# Mutating a minibinder against a Sec10-like helical bundle

The target is the exocyst complex component Sec10-like alpha-helical bundle domain-containing protein from Pentapetalae.

Target sequence: MFILSLTRVVASLSRVLEAAFNALEGLNKQAFLTELGTRLHKGLINHWQKFTFNASGGLRLKRDITEYGEFVHSFNAPSVDEKFEQLGIMANVFIVAPESLSTLFEGTPSIRGDAQRFIQLRDDYRSAKLASRLSSLWSS

Starting binder: DPPPDDDDDAAAAAEFRRLIEALIDVFIKLIFADDDEDEEELEELIEIAEELLRLLRRAQRELRRRR

This is the structural model for those sequences.
């Protein structure tokens, strides 16, 4: 499982984070929250490199990203909000059928540049059908 | 009067930044620790975060006093 217990982690983290909110002021608080959200985003992407995904795994991942996005939204850090929004859109590469990838990229071109590092995590990545679609899509 | 404690201000700002980085590092470890079911390690990380917060409060007051 990809992130097994966000609820347990959030409970422990909430106590400490609340203390940090109360201790930090102004620009220092904003810098802390922006960096925390940025490193959370990076950490999630690195964590996911350990797994492979099918459509149901992609759907679970999308729900987790939504929960993380709601958590970081309270940081009032627009650059972090945008990162998590884009990550939620990227999770669709796990969910769509191979024949639907071109439509996905036409509708959400912002994810195309980084998509290969996520598509390679699909559990059908080595299938002939996906390989054919990727060859056509990337001109690889 | 020139700012005769520029080195002290830079040192205080650097210490504050170091503490911020350390606290974020601990938080990231806590977020991804659910793969590690070791409750003793989690409690140690929470204690470290609490100590870092105490040091950050002190460092923040020092920076504000210099202003």
């Amino acid at each position: 499982m990809f992130i097994l217990s966000l609820t347990r982690v959030v409970a422990s983290l909430s106590r400490v984070l609340e203390a940090a909110f109360n201790a930090l002021e102004g620009l220092n608080k904003q810098a802390f929250l922006t960096e925390l959200g940025t490193r959370l985003h990076k950490g999630l992407i690195n964590h996911w490199q350990k797994f492979t995904f099918n459509a149901s795994g992609g759907l679970r991942l999308k729900r987790d990203i939504t929960e993380y996005g709601e958590f970081v939204h309270s940081f009032n850090a627009p650059s972090v909000d945008e990162k998590f929004e884009q990550l939620g859109i990227m999770a669709n590469v796990f969910i769509v059928a191979p024949e639907s990838l071109s439509t996905l990229f036409e509708g959400t071109p912002s994810i195309r540049g980084d998509a290969q590092r996520f598509i390679q995590l699909r559990d059908d990545y080595r299938s002939a059908k996906l390989a054919s679609r990727l060859s056509s899509l990337w001109s690889s | 009067d020139p700012p005769p404690d520029d080195d002290d201000d830079a040192a205080a700002a650097a210490e504050f930044r170091r503490l911020i980085e350390a606290l974020i590092d601990v938080f990231i470890k806590l977020i991804f620790a659910d793969d590690d079911e070791d409750e003793e390690e989690l409690e140690e990380l929470i204690e470290i975060a609490e100590e870092l917060l105490r040091l950050l409060r002190r460092a923040q007051r020092e920076l504000r006093r210099r202003r």

All structures and binding effects are computed rather than measured, and may be mistaken.

## I28D and R57M

What happens when the binder takes I28D in helix 1 and R57M in helix 2? The mutant is expected to reduce affinity, so the starting design remains the incumbent. Originally I28 rests against target R39 and L40, and R57 against target A23; the mutant cannot be placed reliably at all. A charge beside L40 may be costly, but either mutation could be responsible.

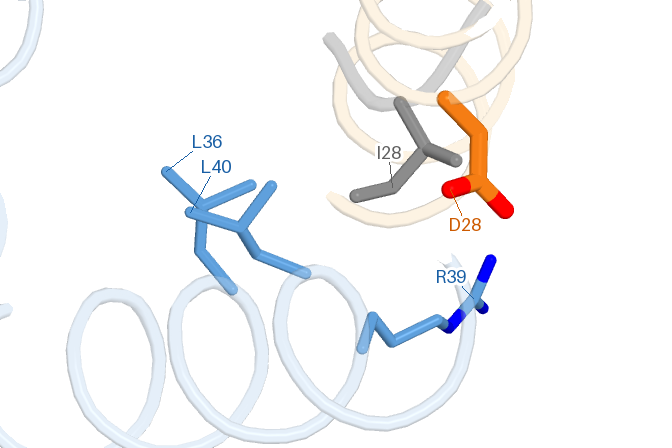
Binder I28D near target L36, R39 and L40, with the old side chain gray, the new one orange and target residues blue. Here and below, any dashes link polar atoms that lie close in one sampled model; the discussion ignores those that don't recur across predictions.

## L42V and R64A

Does shortening two helix 2 side chains, through L42V and R64A, matter? By the score it hardly does, and neither is kept. Position 42 has no stable contact either way. Alanine removes the salt bridge from R64 to target E25, and binder E39 loses its bridge to target R8, suggesting that these charge pairs contribute modestly.

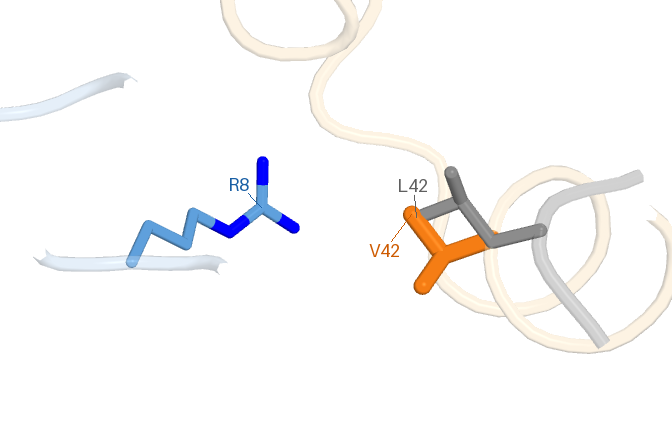
Binder L42V with target R8.

## E21V and I31L

What about E21V with I31L in helix 1? Predicted affinity is about the same, and the incumbent stays. Position 21 only grazes target R39 in either form. Where I31 sits against target L13 and L40, leucine brushes L6, V9 and L40. The binder shifts, and gains such as L53 meeting target V16 may offset losses such as F27 leaving target V16 and F32.

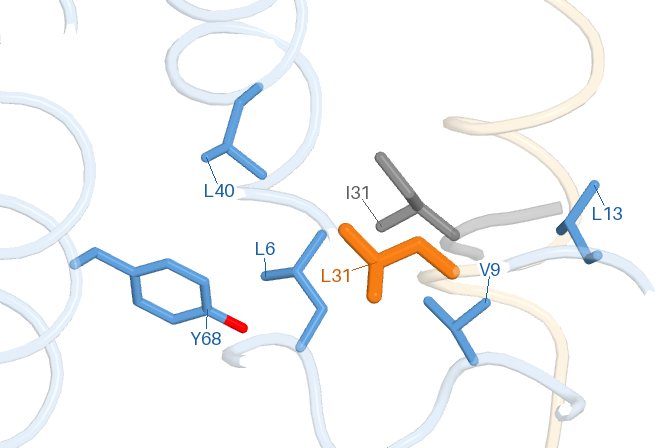
Binder I31L among target L6, V9, L13, L40 and Y68.

## I46W

How does a bulky ring in helix 2, I46W, fare? The mutant ties with the incumbent and is set aside. Tryptophan touches target S12 just as isoleucine does, finding no new partner for its extra surface. As the binder shifts, Q60 replaces R57 in packing against target A23, and F27 parts from target F32.

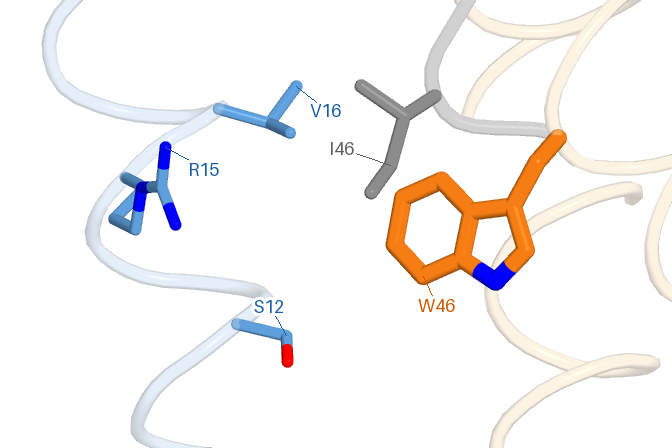
Binder I46W beside target S12, R15 and V16.

## L23F and I28V

Suppose one helix 1 side chain grows and another shrinks, with L23F and I28V? Expected affinity barely moves, so both are dropped. Phenylalanine keeps leucine's contact with target F32 and adds V16 and A20, while valine only just reaches target R39 and L40. Binder F27 loses target V16 and F32, and E50 its salt bridge to target R15. The gains and losses may cancel.

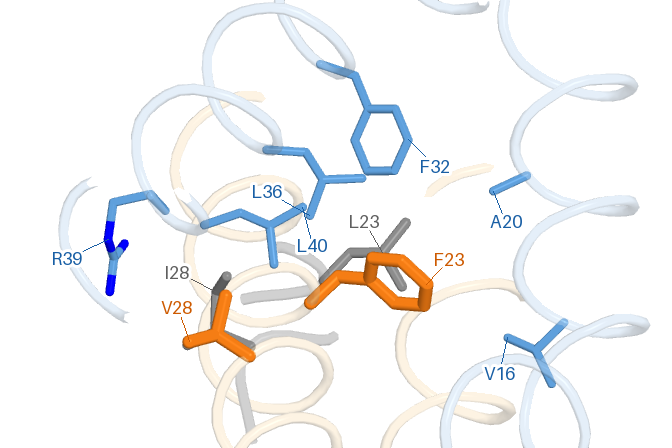
Binder L23F and I28V with target V16, A20, F32, L36, R39 and L40.

## L23I

And if L23I simply moves the side chain's branch nearer the backbone? The score is level, leaving the incumbent in place. Position 23 trades target F32 for V16, and binder F27 again loses both. New contacts elsewhere, including binder I31 with target Y68, bring no net predicted benefit.

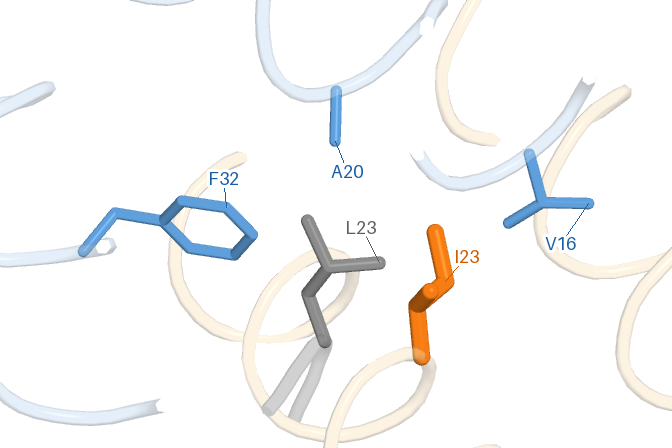
Binder L23I near target V16, A20 and F32.

## I20V

What comes of trimming a carbon from helix 1 with I20V? No real change in affinity is expected, and isoleucine stays. Valine holds on to target F32 but lets go of target L24, while binder F32 picks up target I3. Reaching L24 from here seems dispensable.

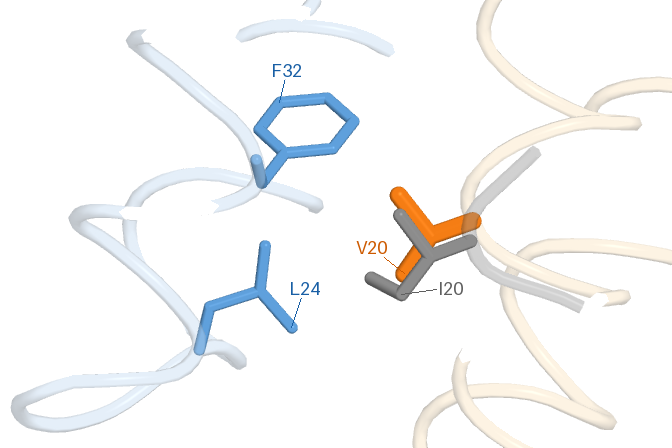
Binder I20V with target L24 and F32.

## F16N

What if F16N exchanges an aromatic ring in helix 1 for a small amide? The mutant is comparable by the score and is not adopted. Phenylalanine leans on target N28, whereas asparagine has no lasting partner, and binder I28 also loses target L40. A ring against polar N28 probably adds little.

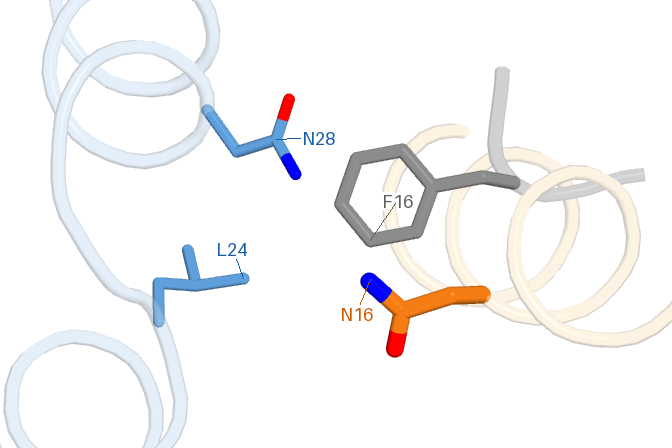
Binder F16N near target L24 and N28.

## F27I and E44R

Where do F27I in helix 1 and the charge reversal E44R in helix 2 lead? This mutant is expected to enhance affinity greatly, and becomes the incumbent. Isoleucine retains phenylalanine's contacts with target L13, V16, L17 and F32, giving up L36, and binder A49 now reaches target V16. A more compact side chain may let the helices settle onto this hydrophobic patch. Position 44 has no stable contact before or after, but its charge could matter, so the credit belongs to the pair.

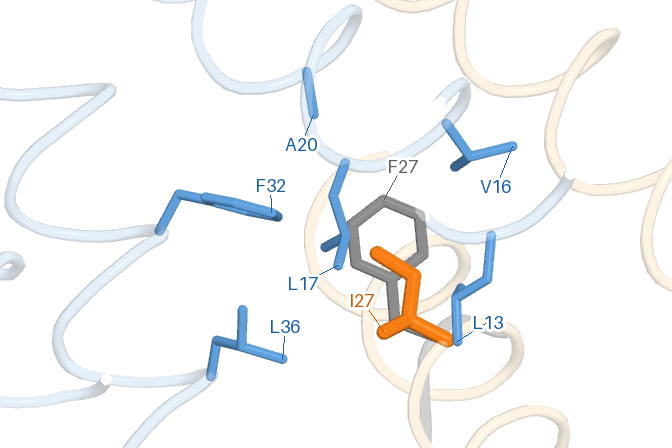
Binder F27I among target L13, V16, L17, A20, F32 and L36.

## I27V

What does going smaller still, with I27V, do? It is inferior by the score, and I27 is retained. Valine touches target L17 but no longer L13, V16 or F32. It is apparently too short to fill the space that isoleucine occupies.

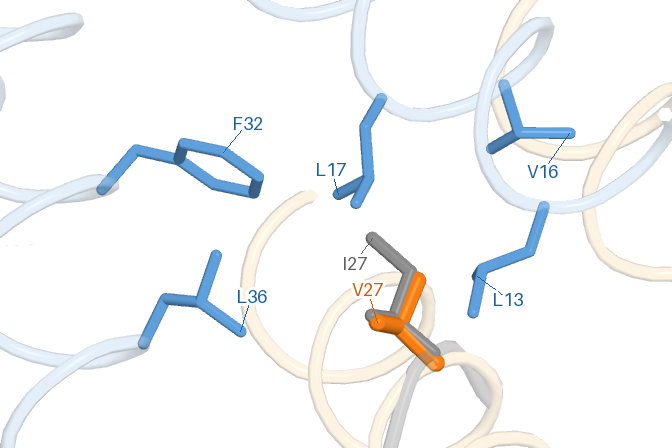
Binder I27V with target L13, V16, L17, F32 and L36.

## I24V

How does the same trim fare one helical turn away, as I24V? It is expected to enhance affinity and is carried forward. Valine lies against target F32, E35, L36 and R39, exactly as isoleucine does, so the contacts do not explain the gain. Relief of crowding is one possibility.

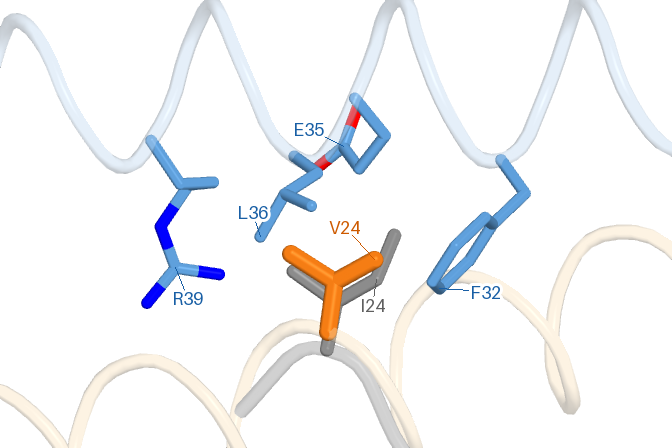
Binder I24V beside target F32, E35, L36 and R39.

## L42I

Does swapping isomers in helix 2, L42I, make a difference? The mutant is inferior by the score, so leucine stays. In the incumbent, L42 now touches target V9, and isoleucine does too. Elsewhere, target L13 loses binder I27 and L30 but gains I31. This reshuffling offers no clear cause for the decline.

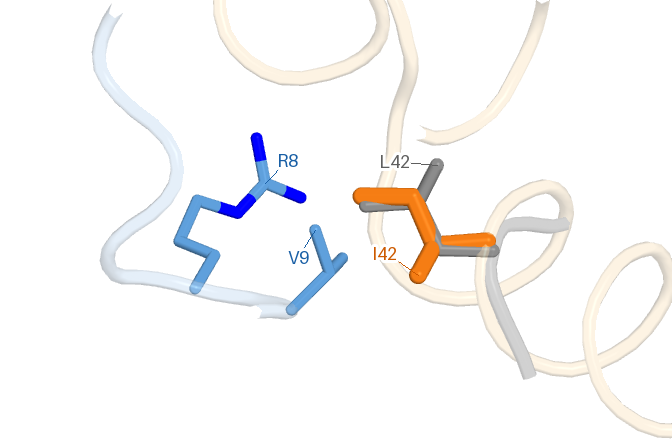
Binder L42I near target R8 and V9.

## I31F and E37H

What follows from I31F in helix 1 and E37H in the connecting loop? Together they are expected to reduce affinity, and both are discarded. I31 currently meets target I3 and L40; phenylalanine spreads across target L13, L40, Y68 and F71. Histidine, meanwhile, lacks the backbone hydrogen bond that E37 makes to target R8. Either a looser loop or an awkward ring could be responsible, and broader contact evidently guarantees nothing.

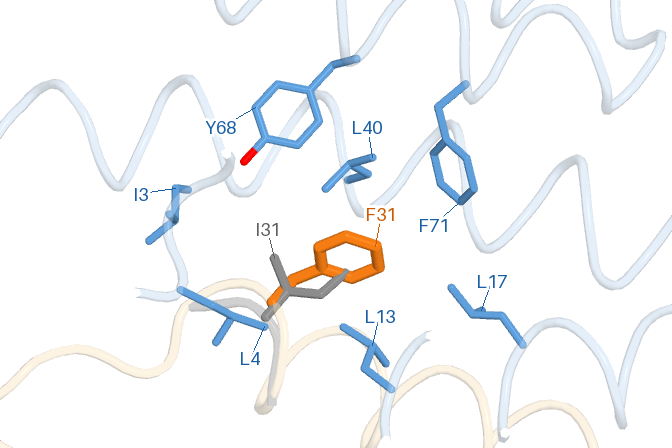
Binder I31F among target I3, L4, L13, L17, L40, Y68 and F71.

## I27Q and I31F

And if I31F is paired with I27Q instead? The mutant is far inferior by the score, and the incumbent stands. No dependable bound arrangement emerges. Glutamine would bring a polar amide to target L13, V16, L17 and F32, whose side chains offer no hydrogen bonds. That is a plausible cause, though I31F may share the blame.

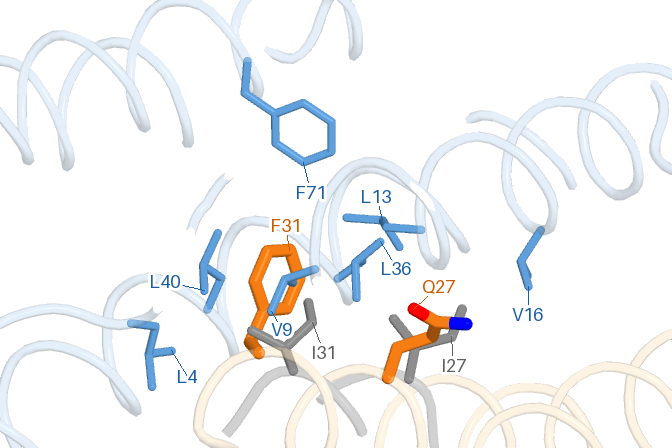
Binder I31F and I27Q with target L4, V9, L13, V16, L36, L40 and F71.

## A13R and I20R

What do two arginines in helix 1, A13R and I20R, bring? The mutant is superior by the score and takes over as incumbent. R20 preserves isoleucine's packing against target A31 and F32 and adds a salt bridge to target E35. Arginine's hydrocarbon stem and charged tip seem suited to this border between nonpolar and acidic surface. Binder L56 also gains target L24, while I27 loses target V16. Position 13 has no steady partner either way, but its contribution is not tested separately.

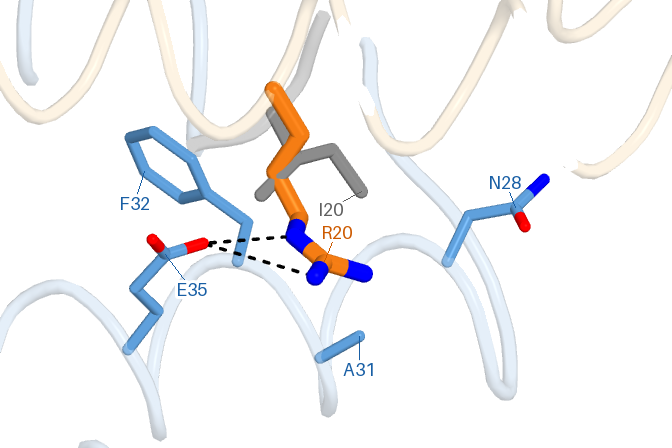
Binder I20R beside target N28, A31, F32 and E35.

## I31T and E39A

How does the binder respond to I31T in helix 1 with E39A in helix 2? Predicted affinity is essentially unchanged, and neither is kept. Threonine skims target L4, L13 and L40 where isoleucine presses on L40. Alanine forfeits the salt bridge to target R8, and binder L30 loses its backbone hydrogen bond to target T7. The contacts leave this tolerance unexplained.

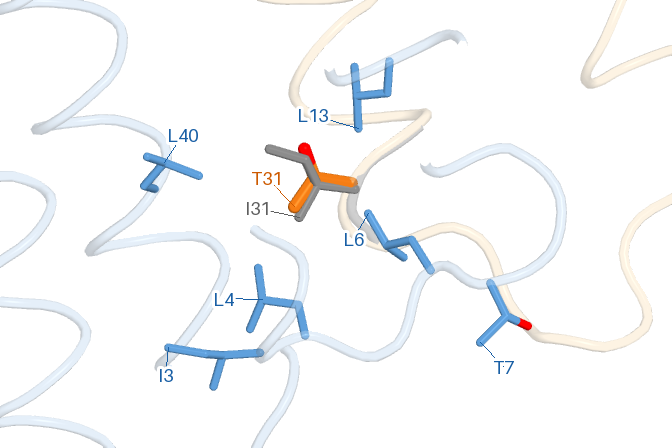
Binder I31T among target I3, L4, L6, T7, L13 and L40.

## P2S

Does P2S, replacing a rigid proline in the binder's N-terminal loop, register? The mutant is on a par with the incumbent, which stays. Neither residue makes lasting contact with the target, which probably accounts for the tie.

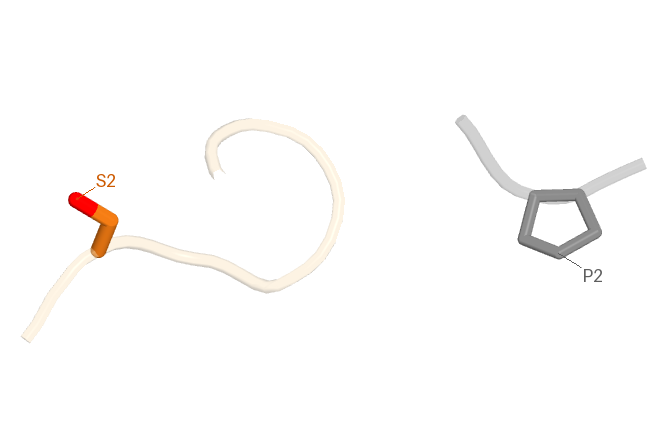
Binder P2S, with the old binder laid onto the new pose and no target residue close enough to draw.

## What the target wants from a binder

The best design carries A13R, I20R, I24V, F27I and E44R. It is far superior to the start by the score, and its interface is modelled with confidence.

Final binder: DPPPDDDDDAAARAEFRRLREALVDVIIKLIFADDDEDEEELERLIEIAEELLRLLRRAQRELRRRR

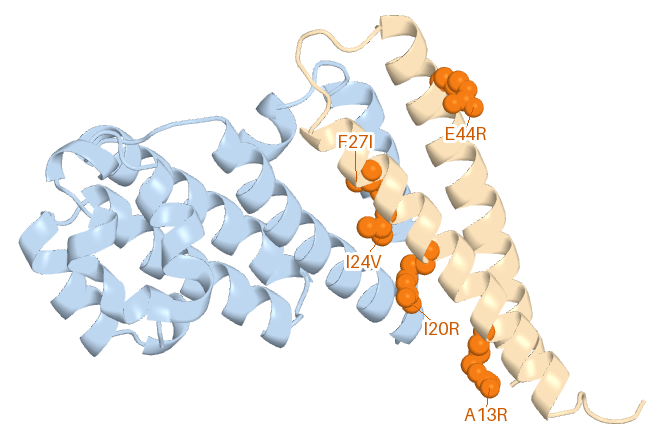
The whole final complex, with the target pale blue, the binder pale orange and side chains that differ from the start as orange spheres.

The predictions favor a closely fitted hydrophobic face on helix 1. Binder position 27 does best with isoleucine against target L13, L17 and F32, and position 24 with valine against target F32, E35, L36 and R39. Binder I28, I31 and F32 continue that face around target L40. From helix 2, L42 and I46 cover target V9, L53 meets target A19 and A20, and L56 meets target L24.

At the rim, the favored design has arginine at 20, introduced together with R13, pairing with target E35. Binder Q60 hydrogen-bonds to target N28 and the backbone of A23 and E25. Binder D25, E39, E50 and R64 pair with target R39, R8, R15 and E25 respectively, although mutants lacking the E39, E50 or R64 bridges hold level.

The predictions argue against valine at binder position 27 and isoleucine at 42. From paired mutations only, they also caution against glutamine at 27, aspartate at 28 and phenylalanine at 31. Overall, they favor nonpolar side chains sized to fit the center, with charges at its edges, and show no reward for bulk alone.